A leucine on one helix of the target, a DUF4428 domain-containing protein from Bacillaceae, offered the starting binder both a hydrophobic side chain and a backbone hydrogen bond. The 84-residue minibinder met it and the surrounding surface with its second and third helices. All structures and outcomes here were computed, and none was checked by experiment.

Target sequence: MGFFSLKAICAICDRKVGLNRFRIADKKWICPGCFSKAGGLKEIVKSGKPIQKMSVEDIQALIAQKENSN

Starting binder: SNAKAKAEAKAAKGGLKKDEILDLINDNIKEMIEHSNKLSPKKAAKVTKITNDMIGETYDLVKQGKPDKALKVAIKSIDEAMAQ

Predicted complex (target, then binder):
């Protein structure tokens, strides 16, 4: 699917996402909810890896980290 | 926007720490997303591109030790997105 596709699937939660989405590695997208669960730009900077190079596993690790801290 | 106005007021004061700058940018990302939900598909796609480009650029500037510059870039990108 291209950058301007009307429909995408969130690589984390597998739900359909609209155009409000965030690019990760391997031409995949995540939805705003999963971006927020991962801690957004703040946690991405702390991880030391740009979001466009993060795998699904990288995003899942950030989400798990935030859930364990709560 | 409230988040943009807050970011501009704090940038004018100067002396913000990196984490404060990142929190301000995160708040503005939420507003860009909310705004794009109200747009036509063409304009929403443009806002999505602006948002994703800004995330990459602000990441690079923060990694270079330039978080104040990252905030200025984010404010400019938010202006562009909100104008859609």
């Amino acid at each position: 699917m291209g950058f301007f596709s009307l429909k995408a699937i969130c690589a984390i939660c597998d739900r359909k996402v609209g155009l409000n989405r965030f690019r990760i590695a391997d031409k995949k997208w995540i939805c705003p909810g999963c971006f927020s669960k991962a801690g957004g730009l703040k946690e991405i900077v702390k991880s030391g890896k740009p979001i466009q190079k993060m795998s699904v596993e990288d995003i899942q690790a950030l989400i798990a980290q935030k859930e364990n801290s709560n | 926007s409230n988040a943009k106005a807050k970011a501009e007021a704090k940038a004018a004061k100067g002396g913000l720490k990196k984490d404060e700058i990142l929190d301000l940018i995160n708040d503005n990302i939420k507003e860009m997303i909310e705004h794009s939900n109200k747009l036509s598909p063409k304009k929403a796609a443009k806002v999505t591109k602006i948002t994703n480009d800004m995330i990459g650029e602000t990441y690079d500037l923060v990694k270079q030790g330039k978080p104040d510059k990252a905030l200025k870039v984010a404010i400019k990108s938010i202006d562009e997105a909100m104008a859609q």

Each mutant was made from, and compared with, the best design up to that point, called the reference.

## Ile33 to Val

Ile33 to Val strengthened predicted binding to the target. On binder helix 2, valine touched target Asn20, Phe22 and Pro32 just as isoleucine had, while binder Asn26 gained contact with target Gly40. The smaller side chain may have let the helix settle more comfortably. This mutant became the reference.

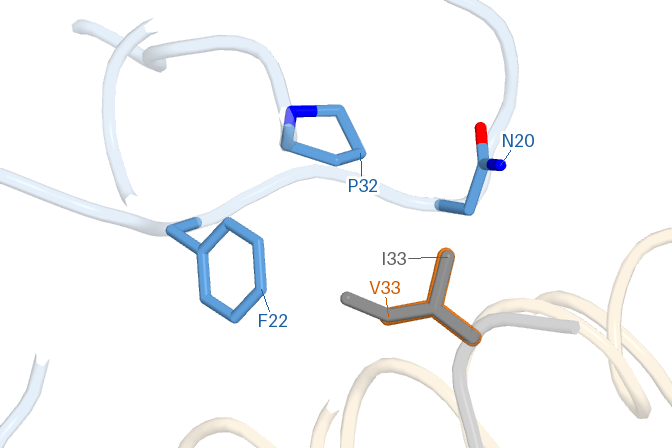
Ile33 to Val, with the old side chain in gray, the new one in orange, and target Asn20, Phe22 and Pro32 in blue. Here and below, any dashes link polar atoms that lie close in one sampled model; the text goes by what most predictions agree on, which may be fewer bonds.

## Leu22 to Glu

The modelled interaction of the Leu22 to Glu mutant lost much strength against the reference. The helix 2 leucine had rested against target Leu41, Lys42 and Val45, and glutamate no longer reached Leu41. A carboxylate probably suited this hydrophobic patch poorly, despite the nearby lysine.

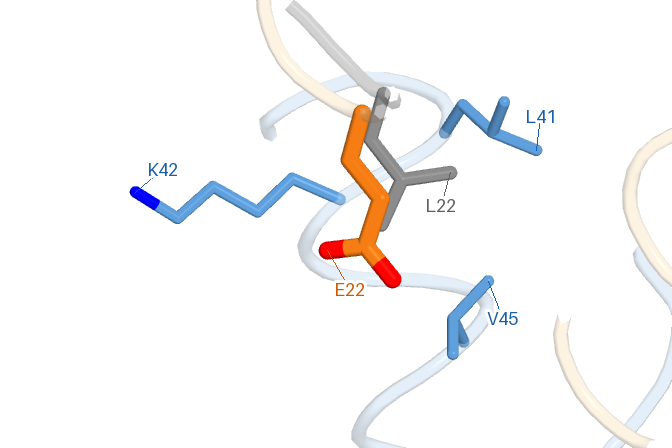
Leu22 to Glu beside target Leu41, Lys42 and Val45.

## Tryptophan at 19, 23 and 59

With Asp19 to Trp, Asp23 to Trp and Tyr59 to Trp engineered in, the binder was predicted to be a far looser partner. It could not be placed reliably on the target. Both aspartates had met target Lys42, binder Asp23 through a salt bridge, and the tyrosine had lain against target Ile44, Val45, Lys49 and Pro50. Bulk or lost charge could have been responsible.

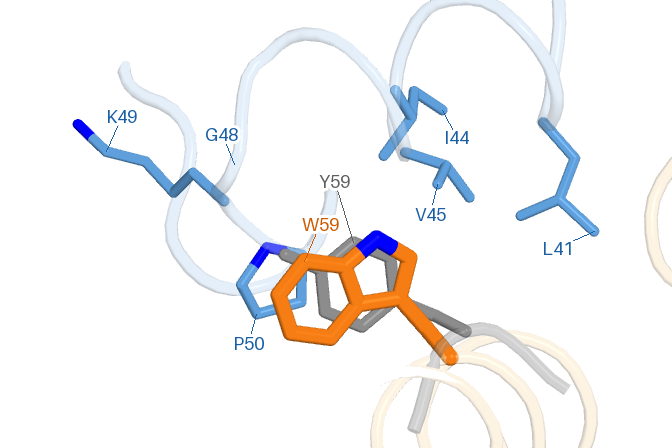
Tyr59 to Trp with target Leu41, Ile44, Val45 and Gly48 through Pro50.

## Positions 19, 52 and 56

With Asp19 to Asn, Asn52 to Ser and Gly56 to Lys, the mutant's computed grip was far looser than before. Asn52, on binder helix 3, had hydrogen-bonded to the backbone of target Arg21 and Arg23; serine only grazed Arg21. Positions 19 and 56 kept their contacts, though others shifted, and binder Ile29 lost target Phe22. Serine was plausibly too short, but it was not tried alone.

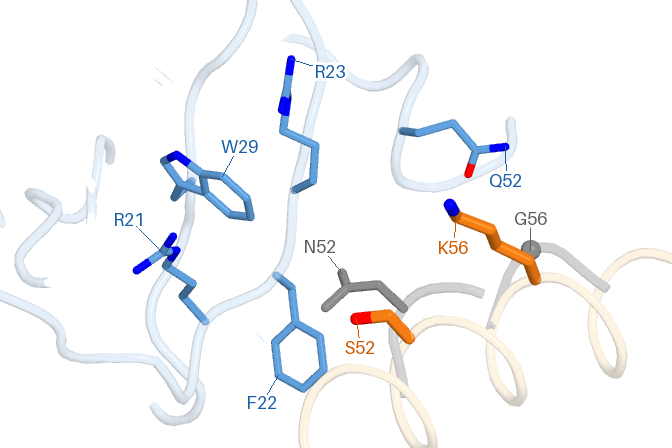
Asn52 to Ser and Gly56 to Lys near target Arg21, Phe22, Arg23, Trp29 and Gln52.

## Positions 19, 56 and 58

Incorporating Asp19 to Trp, Gly56 to Gln and Thr58 to Met sharply reduced predicted affinity. Tryptophan extended beyond target Lys42 to Val45 and Lys46, methionine met target Leu41 more fully, and glutamine brushed target Pro50 and Gln52. Binder Val62 lost target Val45, but the contacts did not readily explain so large a drop.

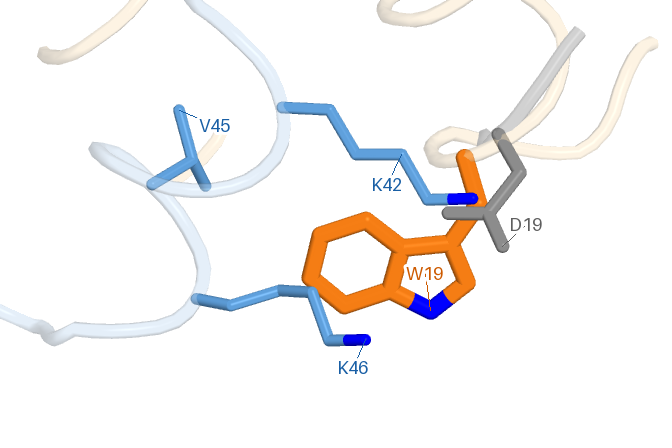
Asp19 to Trp beside target Lys42, Val45 and Lys46.

## Ile55 to Asp

Adding Ile55 to Asp was expected to make binding much weaker. This helix 3 isoleucine had covered target Phe22 and Phe35, and the mutant had no dependable bound arrangement. Burying a charge against aromatic rings, with nothing to replace its surrounding water, was the likely cost.

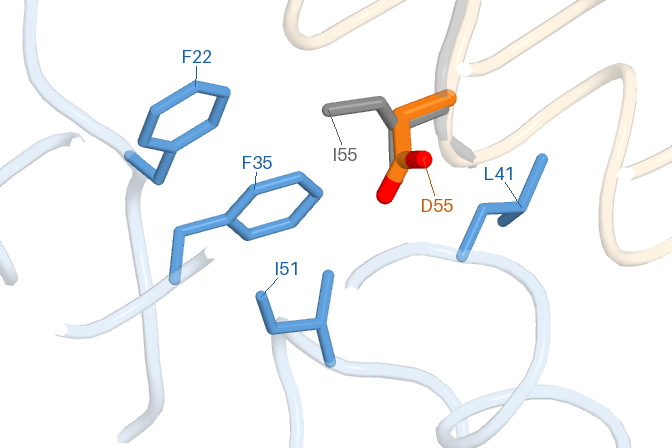
Ile55 to Asp, laid onto the earlier design's pose, with target Phe22, Phe35, Leu41 and Ile51.

## Positions 26, 33 and 63

Asn26 to Arg, Val33 to Leu and Lys63 to Tyr together greatly weakened predicted binding. The asparagine had hydrogen-bonded to the backbone of target Leu41, the valine had sat against target Asn20, Phe22 and Pro32, and the lysine had skimmed target Val45 and Gly48. Larger side chains may have crowded the interface, but the mutant's placement was too uncertain to tell.

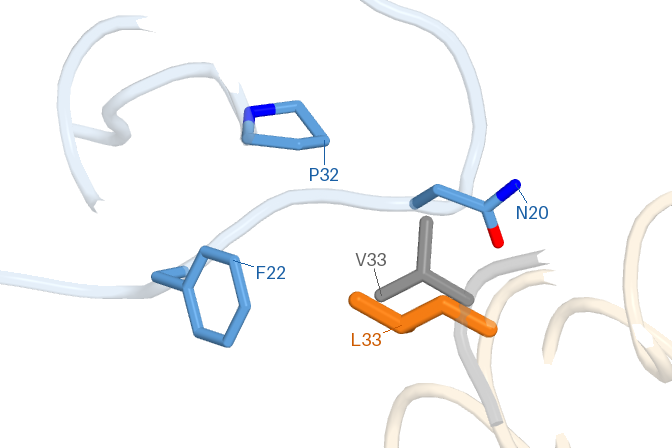
Val33 to Leu with target Asn20, Phe22 and Pro32.

## Asn26 to Asp

The modelled interaction of the Asn26 to Asp mutant gained a great deal of strength over the reference. Aspartate kept the contacts with target Gly40 and Leu41, including the bond to the Leu41 backbone, and added a bond to the backbone of target Lys42. A target helix begins here, and its exposed NH groups probably favored a negative side chain that accepts hydrogen bonds through both oxygens. The reference now carried Val33 and Asp26.

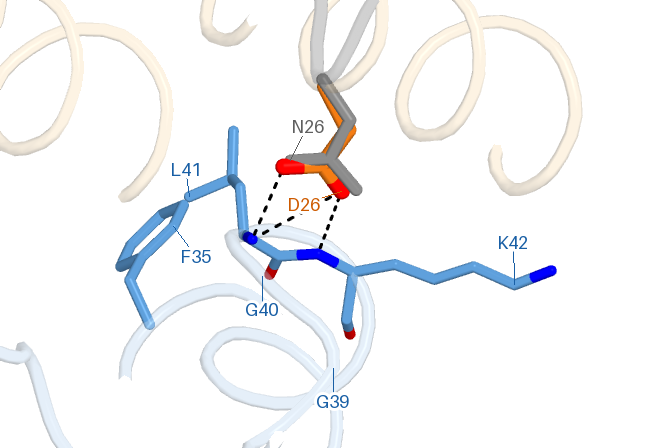
Asn26 to Asp among target Phe35, Gly39, Gly40, Leu41 and Lys42.

## Tyr59 to Met

With Tyr59 to Met, the binder became a much looser partner in the prediction. The helix 3 tyrosine had hydrogen-bonded to the backbone of target Gly48 and Lys49. Methionine lost those bonds, though it touched target Leu41, Ile44, Val45, Pro50 and Ile51. Hydrophobic contact alone seemed insufficient, pointing to either the ring or its hydroxyl.

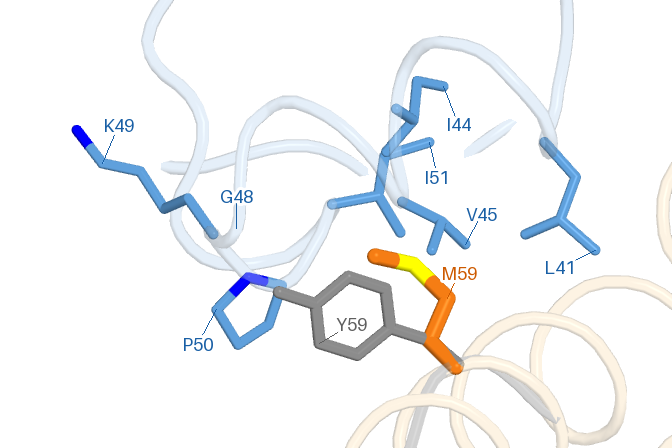
Tyr59 to Met with target Leu41, Ile44, Val45 and Gly48 through Ile51.

## Gly56 to Ala

The Gly56 to Ala mutant's computed grip was about as tight as before. Either residue only brushed target Gln52, so the added methyl apparently had little to engage. Binder Lys49 gained contact with target Phe3 without evident benefit, and glycine stayed.

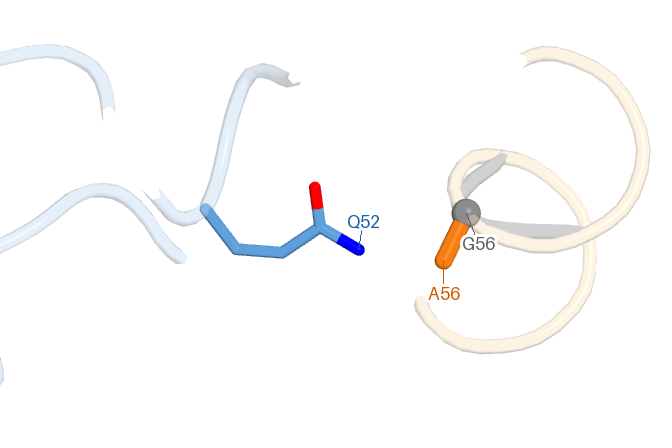
Gly56 to Ala near target Gln52.

## Positions 22, 44 and 49

Incorporating Leu22 to Ile, Ala44 to Ser and Lys49 to Arg reduced predicted affinity. Isoleucine and serine kept their predecessors' partners, but position 49 traded target Phe4 for a glancing contact with target Met1. Binder Asp19 and Asp23 also stopped packing against target Lys42. Any of these losses might have contributed.

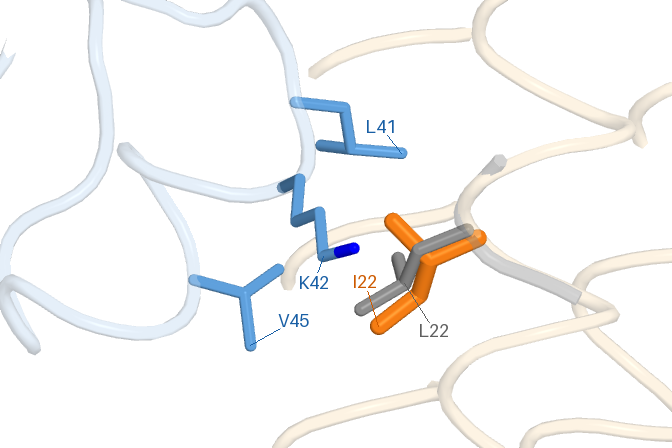
Leu22 to Ile beside target Leu41, Lys42 and Val45.

## Positions 26, 55 and 59

Adding Asp26 to Leu, Ile55 to Met and Tyr59 to Thr was expected to make binding far weaker. No trustworthy complex emerged. Leucine could not supply aspartate's bonds to the backbone of target Leu41 and Lys42, and threonine lacked tyrosine's reach. Both were plausible causes, leaving methionine's effect at target Phe22 and Phe35 unknown.

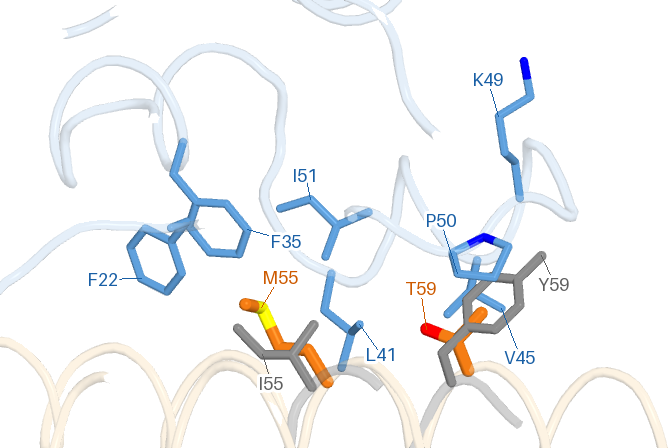
Tyr59 to Thr and Ile55 to Met with target Phe22, Phe35, Leu41, Val45 and Lys49 through Ile51.

## Tyr59 to Phe

Tyr59 to Phe left predicted binding essentially unchanged. Phenylalanine gave up the backbone hydrogen bonds but lay against target Ile44, Val45, Gly48, Lys49 and Pro50. Set beside the methionine result, this suggested that the flat ring mattered and the hydroxyl was dispensable. The reference kept tyrosine.

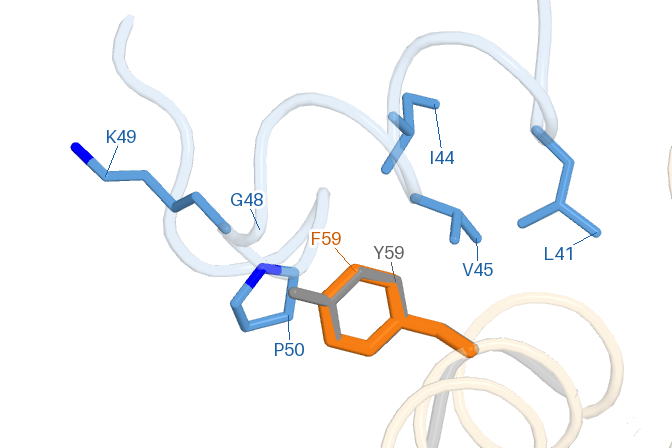
Tyr59 to Phe with target Leu41, Ile44, Val45 and Gly48 through Pro50.

## Positions 22, 29 and 59

The modelled interaction of the mutant with Leu22 to Tyr, Ile29 to Leu and Tyr59 to Val lost much strength. Position 22 let go of target Leu41, and position 29 of target Phe22. Valine reached only target Leu41 and Val45, missing the loop beyond. Side-chain shape therefore seemed important, although the effects could not be separated.

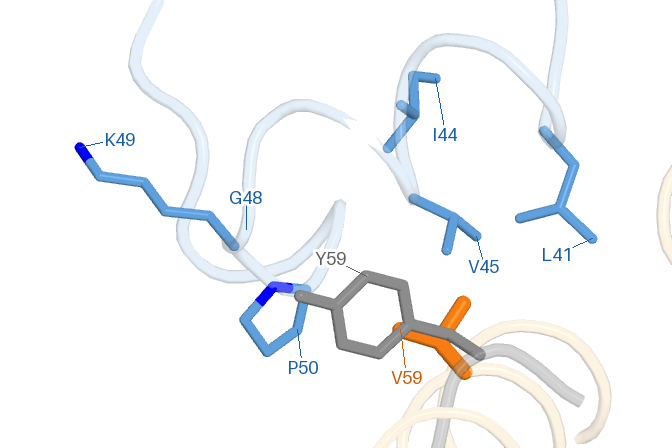
Tyr59 to Val with target Leu41, Ile44, Val45 and Gly48 through Pro50.

## Asn37 to Asp

With Asn37 to Asp built in, the binder was predicted to be much the same partner. Both side chains hydrogen-bonded from helix 2 to target Asn20. Unlike at position 26, the charge brought no new bond, and the substitution was not kept.

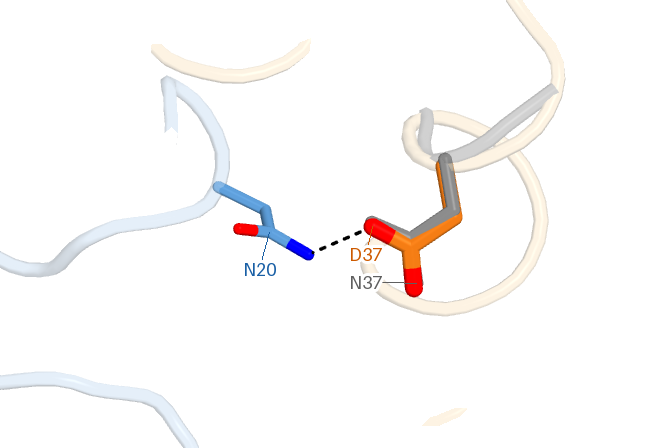
Asn37 to Asp beside target Asn20.

## Positions 29, 33 and 41

With Ile29 to Gln, Val33 to Ser and Pro41 to Phe, the mutant's computed grip was looser than before. Glutamine still met target Phe22 and Phe35, while serine exchanged contact with target Phe22 and Pro32 for a hydrogen bond to target Asn20. The new phenylalanine touched target Leu19 as well as Leu6. Polar groups over the aromatic patch may have outweighed these additions.

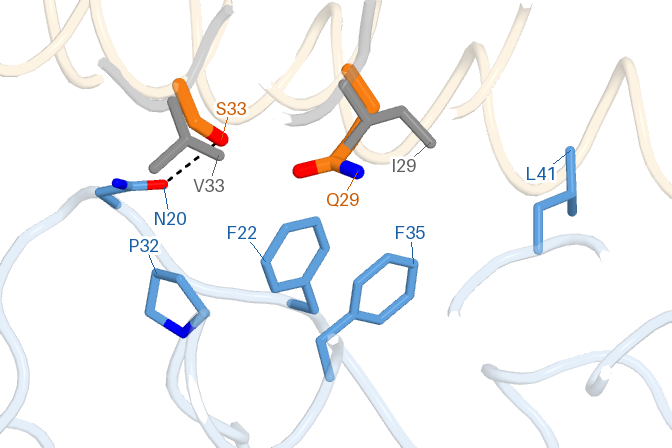
Ile29 to Gln and Val33 to Ser with target Asn20, Phe22, Pro32, Phe35 and Leu41.

## Positions 45, 63 and 78

Incorporating Ala45 to Ile, Lys63 to Gln and Ile78 to Phe boosted predicted affinity. Isoleucine reached target Leu19 as well as Phe4, and binder Thr48 also gained target Phe4. Glutamine hydrogen-bonded to the backbone of target Val45, which lysine had only skimmed. Position 78, on helix 4, had no consistent target contact before or after. Firmer attachment at both ends of helix 3 was a plausible explanation, though no substitution was isolated. All three entered the reference.

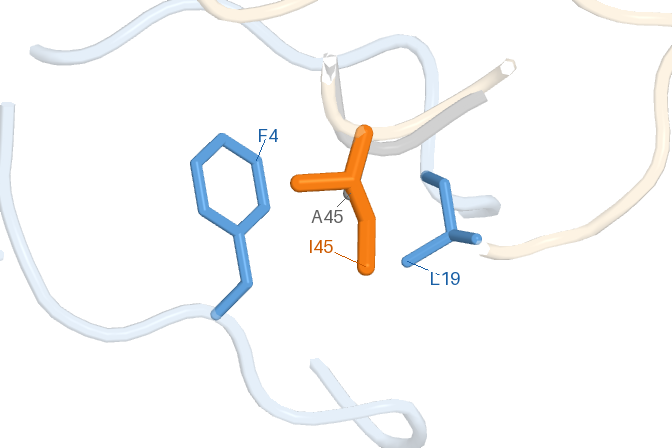
Ala45 to Ile beside target Phe4 and Leu19.

## Asn37 to His

Adding Asn37 to His was expected to make binding little different. Histidine preserved the hydrogen bond to target Asn20, as aspartate had, suggesting that several polar side chains could serve here. Asparagine stayed.

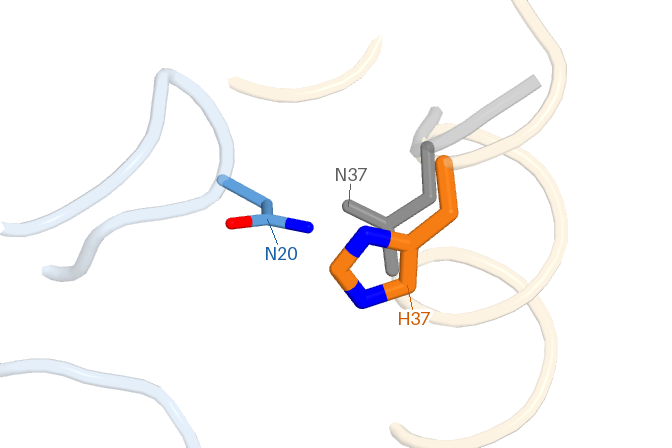
Asn37 to His beside target Asn20.

## Asp53 to Glu

Asp53 to Glu left predicted binding about the same. Neither acid made lasting contact with the target from this helix 3 position, so the extra length presumably had nothing to act on. It was not carried forward.

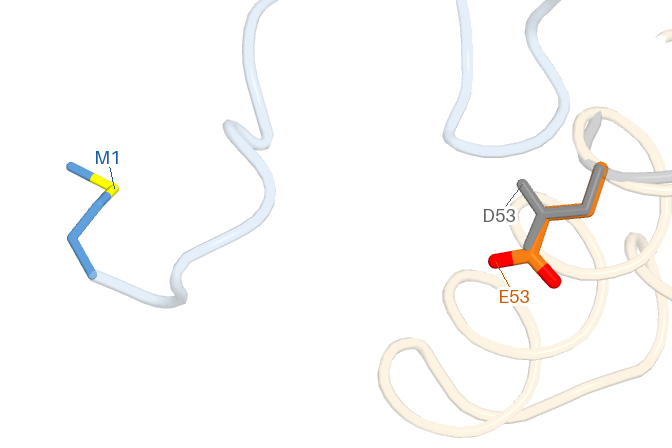
Asp53 to Glu with target Met1.

## The final design

The best design carried Asn26 to Asp, Ile33 to Val, Ala45 to Ile, Lys63 to Gln and Ile78 to Phe. It was predicted to bind far better than the starting binder, with a confidently modelled interface.

Final binder: SNAKAKAEAKAAKGGLKKDEILDLIDDNIKEMVEHSNKLSPKKAIKVTKITNDMIGETYDLVQQGKPDKALKVAIKSFDEAMAQ

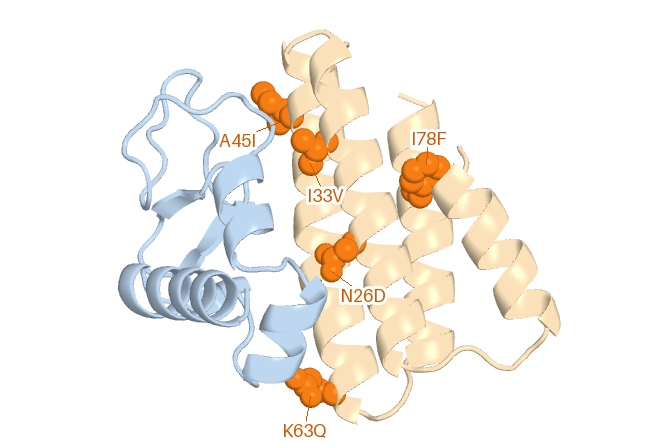
The final complex, with the target in pale blue, the binder in pale orange and the substituted side chains as orange spheres.

## What the target wanted

The predictions favored a hydrophobic center: binder Leu22 against target Leu41 and Val45, binder Ile29 and Ile55 over target Phe22 and Phe35, a compact valine at 33, and tyrosine or phenylalanine at 59. Around it, they favored side chains bonding to the target's backbone, most clearly binder Asp26 at the start of the target helix. Support for binder Asn52 and Gln63 in that role, and for the larger hydrophobic Ile45, came only from combined substitutions.

Binder positions 37, 53 and 56 tolerated the single substitutions tried. The predictions argued against acids at 22 or 55, against losing the ring at 59 and, less directly, against polar residues at 29 and 33 or several bulky additions around the center.